A phenylalanine in a loop of the target, approached by two helices of the starting binder, lay amid a site rich in aromatic and aliphatic side chains. The target was a bacterial retron-type RNA-directed DNA polymerase, possibly a single domain of it, and the binder was an 84-residue minibinder. All structures and binding effects described here were computed, not measured.

Target sequence: MTLHPKKTKIAYCKGSRNKGDYPVISFDFLGYTFKPRLCRNRKGEYFVNFTPAISRKSAKKVREKIASWSILRNSKANLNAIAYYSRAILQGWKNYYGKYGRAKLKHVLLYLNAKLAKWAKRKYKRLKTKSQAIRWVIGYQQREPKLFVHWILLSETVG

Starting binder sequence: NPPSDGEILDFNQTLDELVRLAEEYGPVSSTSMLMVMARVAKRSRFKTEHEARLFLELIAKVYEGPTINGEIMRRLVAEIRAKQ

Computed backbone of the complex, before any changes:
């Protein structure tokens, strides 16, 4: 590891951008990346928050696993079949990687939406472009937000 | 007597606790000690931003590693206290 103290920055939890040279530290443990952050509470006390998020290595493995799903290349499959196939695996990732730093997990799981768009484009001839296929997937997600586990996760931010 | 898991620690108590844990667990890898520090940090509250920055500096020194024991942690903590 190489930390250059004069070039690193501390992330603040509230209210300001980092200014000046502060250390930025990142380390991996058990599939999570920990990034210690300086925070301040309502009492004016300072503390360091180690809130983790899914690591880059684990995110890569998740994307590779999704890419391995042959059903995504089967134009005869319908969307409900794909959702059913994915349910247990996505629930496991939500349970494990979704405890902390959910935004990072949500970003990784948008990879599945891209794969669904590619599948939809192959299945439905009216979807001529990637943009049309992506809009089709997003539209379906808006109408049926509970169909896929990762759509449930994504809809929590819309509230 | 070691503080309870729920006891809130100020800056000096945090440093003392880290030395105690390094003596108890060491020698251990940098990563293992960083996880210990993560648990202690949950119950650490500092009065000043300077103290929090010194704690981040200690984290960086532990991260440089590769192995932490009680003697090494005492030395690192002494360096940090000199900057208080």
């Amino acid at each position: 590891m190489t930390l250059h103290p004069k070039k690193t920055k501390i992330a603040y939890c509230k209210g300001s951008r980092n200014k000046g040279d502060y250390p930025v530290i990142s380390f991996d443990f058990l599939g999570y990346t920990f990034k210690p952050r300086l925070c301040r509470n309502r009492k004016g006390e300072y503390f360091v928050n180690f809130t983790p998020a899914i690591s880059r290595k684990s995110a890569k493995k998740v994307r590779e696993k999704i890419a391995s799903w042959s059903i995504l290349r089967n134009s005869k499959a319908n969307l409900n079949a794909i959702a059913y196939y994915s349910r247990a695996i996505l629930q496991g990732w939500k349970n494990y990687y979704g405890k902390y730093g959910r935004a990072k997990l949500k970003h990784v799981l948008l990879y599945l939406n891209a794969k669904l768009a590619k599948w939809a484009k192959r299945k439905y001839k009216r979807l001529k472009t990637k943009s049309q296929a992506i809009r089709w997937v997003i539209g379906y997600q808006q109408r049926e937000p509970k169909l896929f586990v990762h759509w449930i996760l994504l809809s929590e931010t819309v509230g | 007597n070691p503080p309870s898991d729920g006891e809130i620690l100020d800056f000096n108590q945090t440093l003392d606790e880290l030395v105690r844990l390094a003596e108890e667990y060491g020698p251990v890898s940098s990563t293992s000690m960083l996880m210990v520090m993560a648990r202690v940090a949950k119950r650490s509250r500092f009065k000043t931003e300077h103290e929090a920055r010194l704690f981040l500096e200690l984290i960086a020194k532990v991260y440089e590693g590769p192995t932490i024991n009680g003697e090494i942690m005492r030395r690192l903590v002494a360096e940090i206290r000199a900057k208080q």

The starting binder met the target through helix 2, helix 3 and the loop between them. It served as the reference until a design improved on it and took its place.

With M37Y and A60L in place, the target was predicted to be engaged less well than by the reference. Binder Met37 had only grazed target Phe50, while Ala60 had rested against target Ile25. The variant could not be placed reliably on the target. Either larger side chain may have crowded the interface, but their effects could not be separated, and neither was kept.

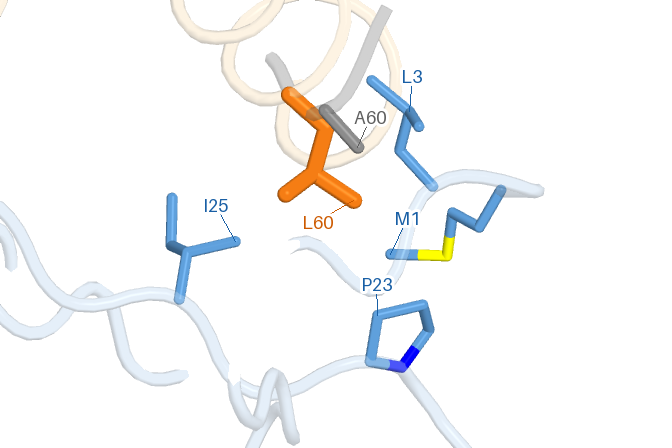
The A60L substitution near target Leu3, Pro23 and Ile25, with the old side chain in gray, the new one in orange and target residues in blue. Each close-up shows one of several predicted models, with close polar atoms joined by dashes; the description keeps to bonds found in a majority of the models.

The predicted effect of P66K was that binding became neither stronger nor weaker. Neither proline nor lysine at this binder loop position made a steady contact with the target, and the reference stood.

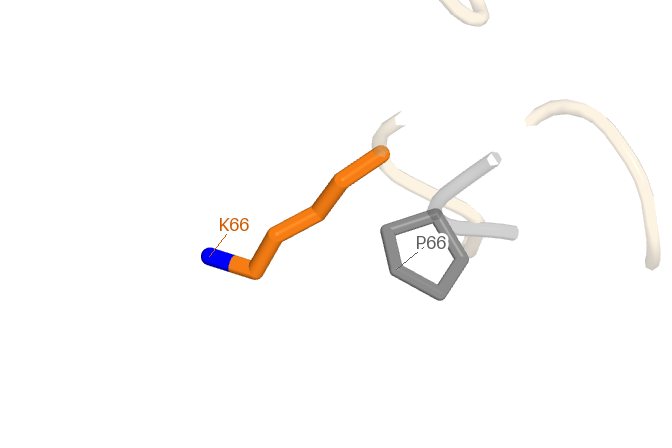
The P66K substitution, with no target residue close enough to be drawn.

As for F46I, the binder was predicted to hold the target far more loosely. Binder Phe46 had formed a backbone-to-backbone hydrogen bond with target Tyr46 and lain against both that residue and Phe47. With isoleucine, no dependable binding arrangement emerged. Hydrophobicity alone was apparently insufficient, perhaps because a branched side chain cannot reproduce the fit of a flat ring.

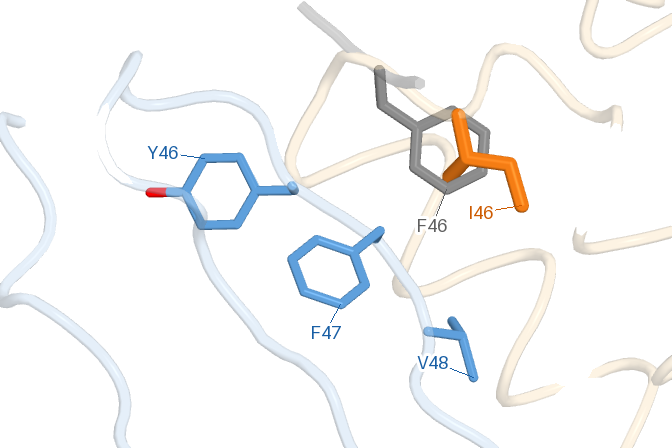
The F46I substitution beside target Tyr46, Phe47 and Val48.

With Y63N in place, the modelled engagement of the target was better than that of the reference. Binder Tyr63, in helix 3, had leaned on target Phe27, whereas the smaller asparagine only brushed Ile25, Ser26 and Phe27. The contacts did not explain the gain, although a bulky ring may have fitted awkwardly here. This design became the reference.

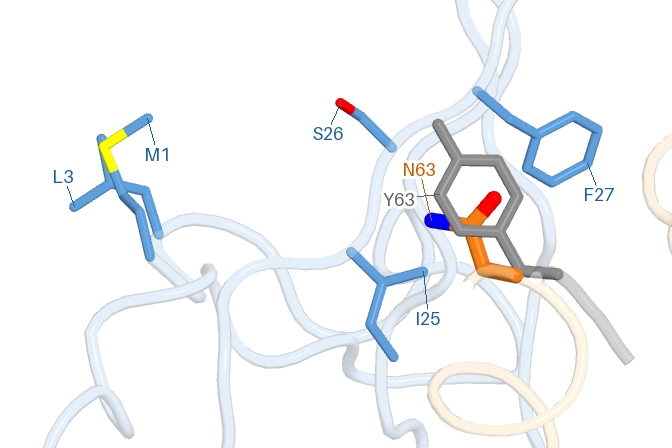
The Y63N substitution near target Ile25, Ser26 and Phe27.

P66K, now made alongside Asn63, was expected to leave binding about as strong as before. The position again had no stable partner on the target. Binder Leu56 lost its contact with target Ile25 at no evident cost, and the lysine was not retained.

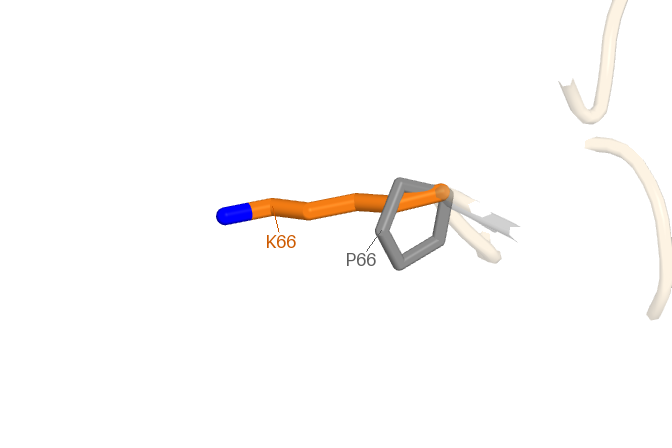
The P66K substitution, with no target residue within drawing range.

For A38F, the prediction was a tighter hold on the target. Binder Ala38, in helix 2, had reached only target Phe50, but phenylalanine extended to Phe34, Pro52 and Tyr100 as well. The ring probably covered nonpolar surface that a methyl group had left exposed, outweighing the loss of contact between binder Met35 and target Phe27. This design, carrying Asn63 and Phe38, became the reference.

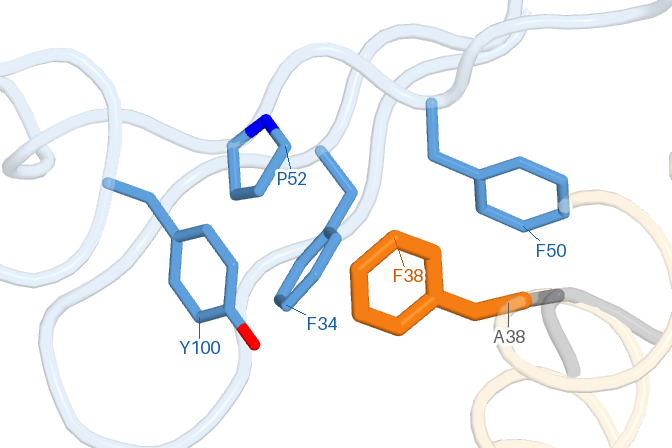
The A38F substitution among target Phe34, Phe50, Pro52 and Tyr100.

With E49P in place, predicted engagement was far worse than for the reference. Binder Glu49, in helix 3, had formed a salt bridge with target Lys14 while lying against Leu38 and Tyr46. The modelled position of the proline variant was uncertain. Proline removes the negative charge and can also distort a helix, and either could have contributed.

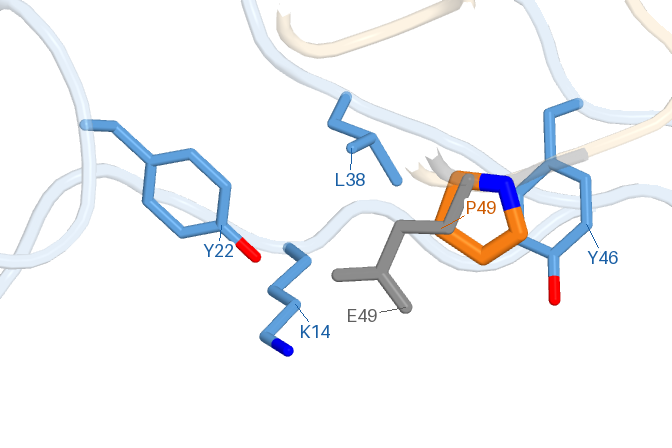
The E49P substitution near target Lys14, Tyr22, Leu38 and Tyr46, with the variant laid onto the earlier design's pose.

The predicted effect of L34V was much weaker binding. Like leucine, valine at this helix 2 position touched target Phe27, though binder Arg53 lost a hydrogen bond to the backbone of target Asp21. These contacts hardly accounted for so large a drop. Valine is shorter and less suited to helices, so it may have seated helix 2 less well. Leucine was kept.

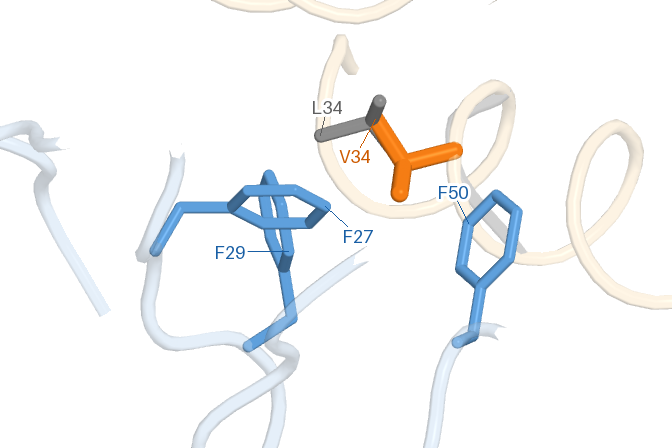
The L34V substitution near target Phe27, Phe29 and Phe50, with the old binder laid onto the new pose.

With regard to F38R, the binder was predicted to hold the target about as tightly as the reference did. Arginine preserved the contacts with target Phe34 and Phe50 but not those with Pro52 and Tyr100. Binder Met35 regained target Phe27, while Glu49 lost target Leu38. The result suggested that position 38 needed reach more than an aromatic ring, since arginine can also lie along aromatic faces. Phe38 remained in the reference.

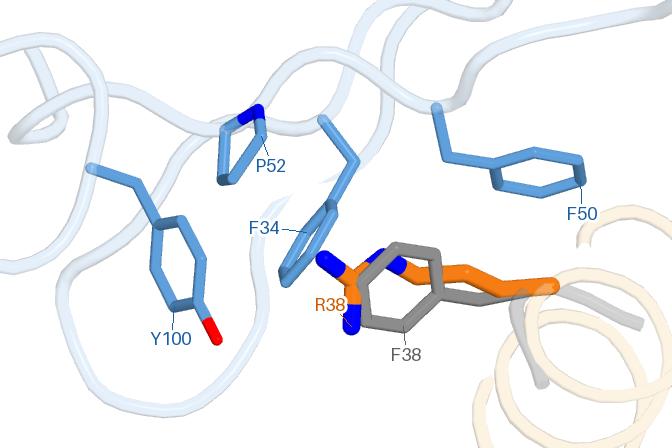
The F38R substitution among target Phe34, Phe50, Pro52 and Tyr100.

With P3Y in place, computed engagement matched that of the reference, which was retained. Neither residue at this position near the binder's amino terminus touched the target consistently. The hydrogen bond from binder Arg53 to target Asp21 disappeared here too, so its loss alone was unlikely to explain the L34V result.

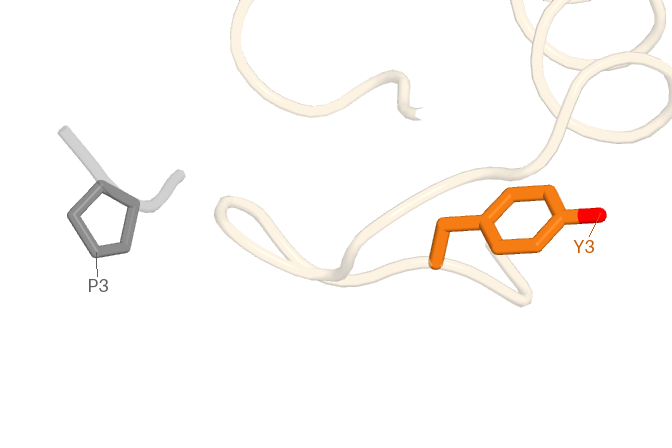
The P3Y substitution, with the old binder laid onto the new pose and no target residue close enough to be drawn.

The expected effect of E49M was a large weakening of binding. The variant had no well-defined placement, whereas binder Glu49 had contacted target Lys14, Leu38 and Tyr46. Methionine suits helices and offers a long nonpolar chain, so helix distortion was an unlikely common cause with proline. Both lacked the carboxylate, pointing to a role for negative charge near target Lys14.

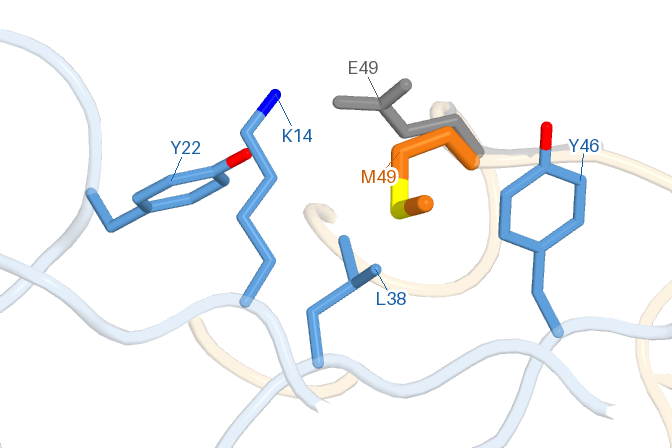
The E49M substitution near target Lys14, Tyr22, Leu38 and Tyr46, with the variant laid onto the earlier design's pose.

As for F46Y combined with I59L, the predicted hold on the target was far looser. Binder Tyr46 kept the backbone hydrogen bond and packing with target Tyr46 but lost Phe47. Binder Leu59, in helix 3, met target Ile25, Pro36 and Phe50 just as isoleucine had. Elsewhere, binder Phe38 lost target Pro52, Leu56 lost target Ile25, and Arg53 exchanged its bond to target Asp21 for contact with Leu38. These scattered changes suggested a disturbed fit, which could not be assigned to either substitution alone.

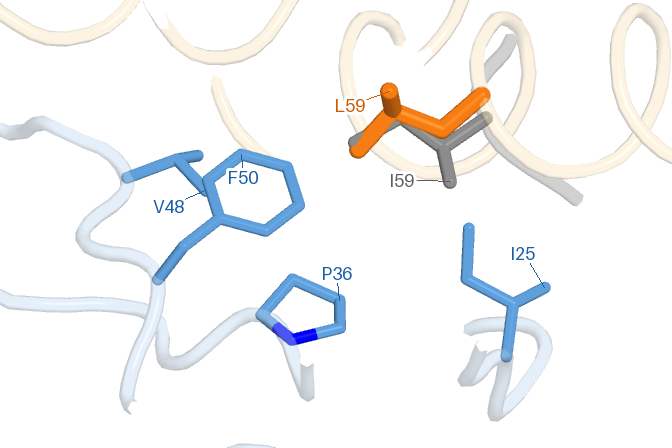
The I59L substitution among target Ile25, Pro36, Val48 and Phe50.

With N1Y and F38R in place, the target was predicted to be engaged about as well as by the reference. Binder Asn1 had skimmed target Asn49, and tyrosine found no lasting contact. Binder Arg38 again lay against target Phe34 and Phe50, this time also hydrogen bonding to the Phe50 backbone, and Met35 again regained target Phe27. The outcome resembled that of F38R alone, implying little role for position 1. Neither substitution was adopted.

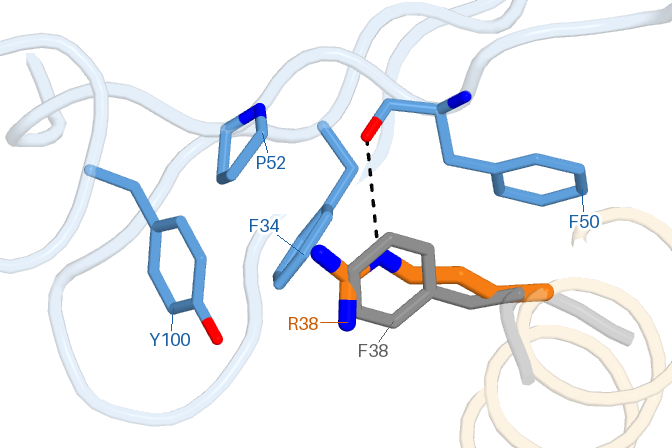
The F38R substitution, made together with N1Y, near target Phe34, Phe50, Pro52 and Tyr100.

The computed effect of F46Q was that binding became far weaker. No trustworthy arrangement replaced the one in which binder Phe46 met target Tyr46 and Phe47. Glutamine has the same backbone groups for hydrogen bonding, so this result, like that of F46I, suggested that the phenyl ring helped to hold the loop against the target strand.

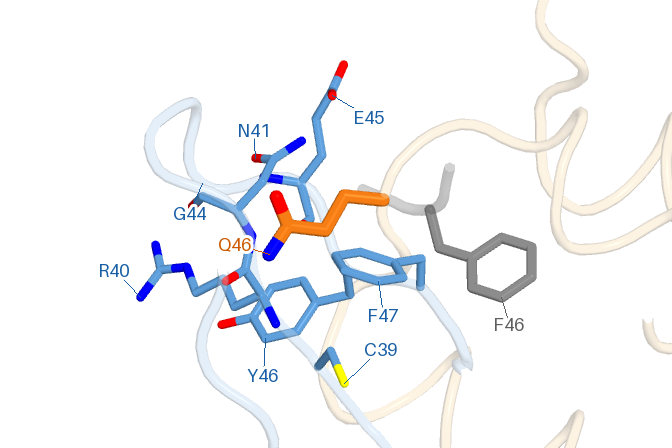
The F46Q substitution near target Glu45, Tyr46 and Phe47, with the variant laid onto the earlier design's pose.

For Y25F together with K42A, the prediction was tighter binding. Binder position 25, in helix 1, had no regular target contact with either ring. Binder Lys42, in helix 2, had lightly touched target Tyr100, and alanine made no steady contact. The contacts left the gain unexplained, and neither substitution could be credited separately. Both were carried forward.

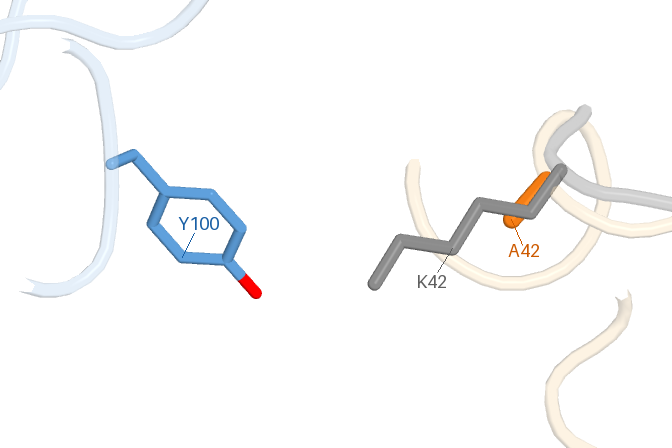
The K42A substitution near target Tyr100.

This design was the best overall, carrying Y25F, A38F, K42A and Y63N. It was predicted to bind far better than the starting binder, and its interface was modelled with confidence.

Final binder sequence: NPPSDGEILDFNQTLDELVRLAEEFGPVSSTSMLMVMFRVAARSRFKTEHEARLFLELIAKVNEGPTINGEIMRRLVAEIRAKQ

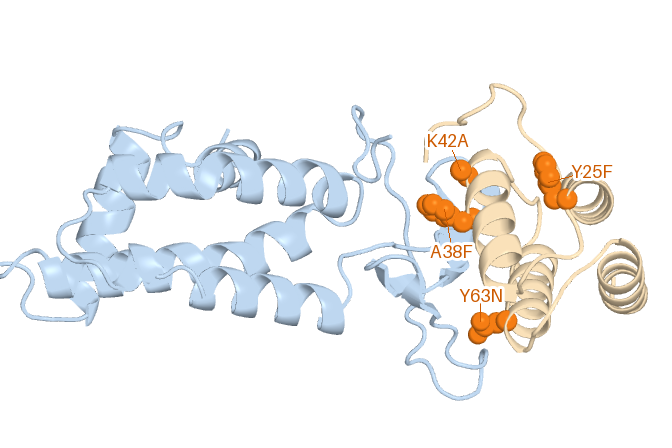
The final complex, with the target in pale blue, the binder in pale orange and side chains that differ from the start as orange spheres.

The predictions favored broad nonpolar coverage of the target. In helix 2, binder Thr31, Leu34 and Met35 covered target Phe27, Phe29 and Phe34, and Ala41 met Phe50. Position 38 did best with a long side chain, phenylalanine or arginine, reaching both target Phe34 and Phe50. In the loop, phenylalanine was favored at position 46, against target Tyr46 and Phe47. In helix 3, binder Ala52, Phe55, Leu56, Ile59 and Ala60 together covered target Tyr22, Ile25, Pro36, Leu38, Val48 and Phe50, although none was varied alone.

Glutamate was preferred at binder position 49, though its salt bridge was not seen in the final model, where target Lys14 instead lay near the like-charged binder Arg53. Asparagine was favored over tyrosine at position 63, while the changes at positions 1, 3 and 66 mattered little. The predictions argued against valine at position 34, isoleucine or glutamine at 46, proline or methionine at 49, and the pairs M37Y with A60L and F46Y with I59L.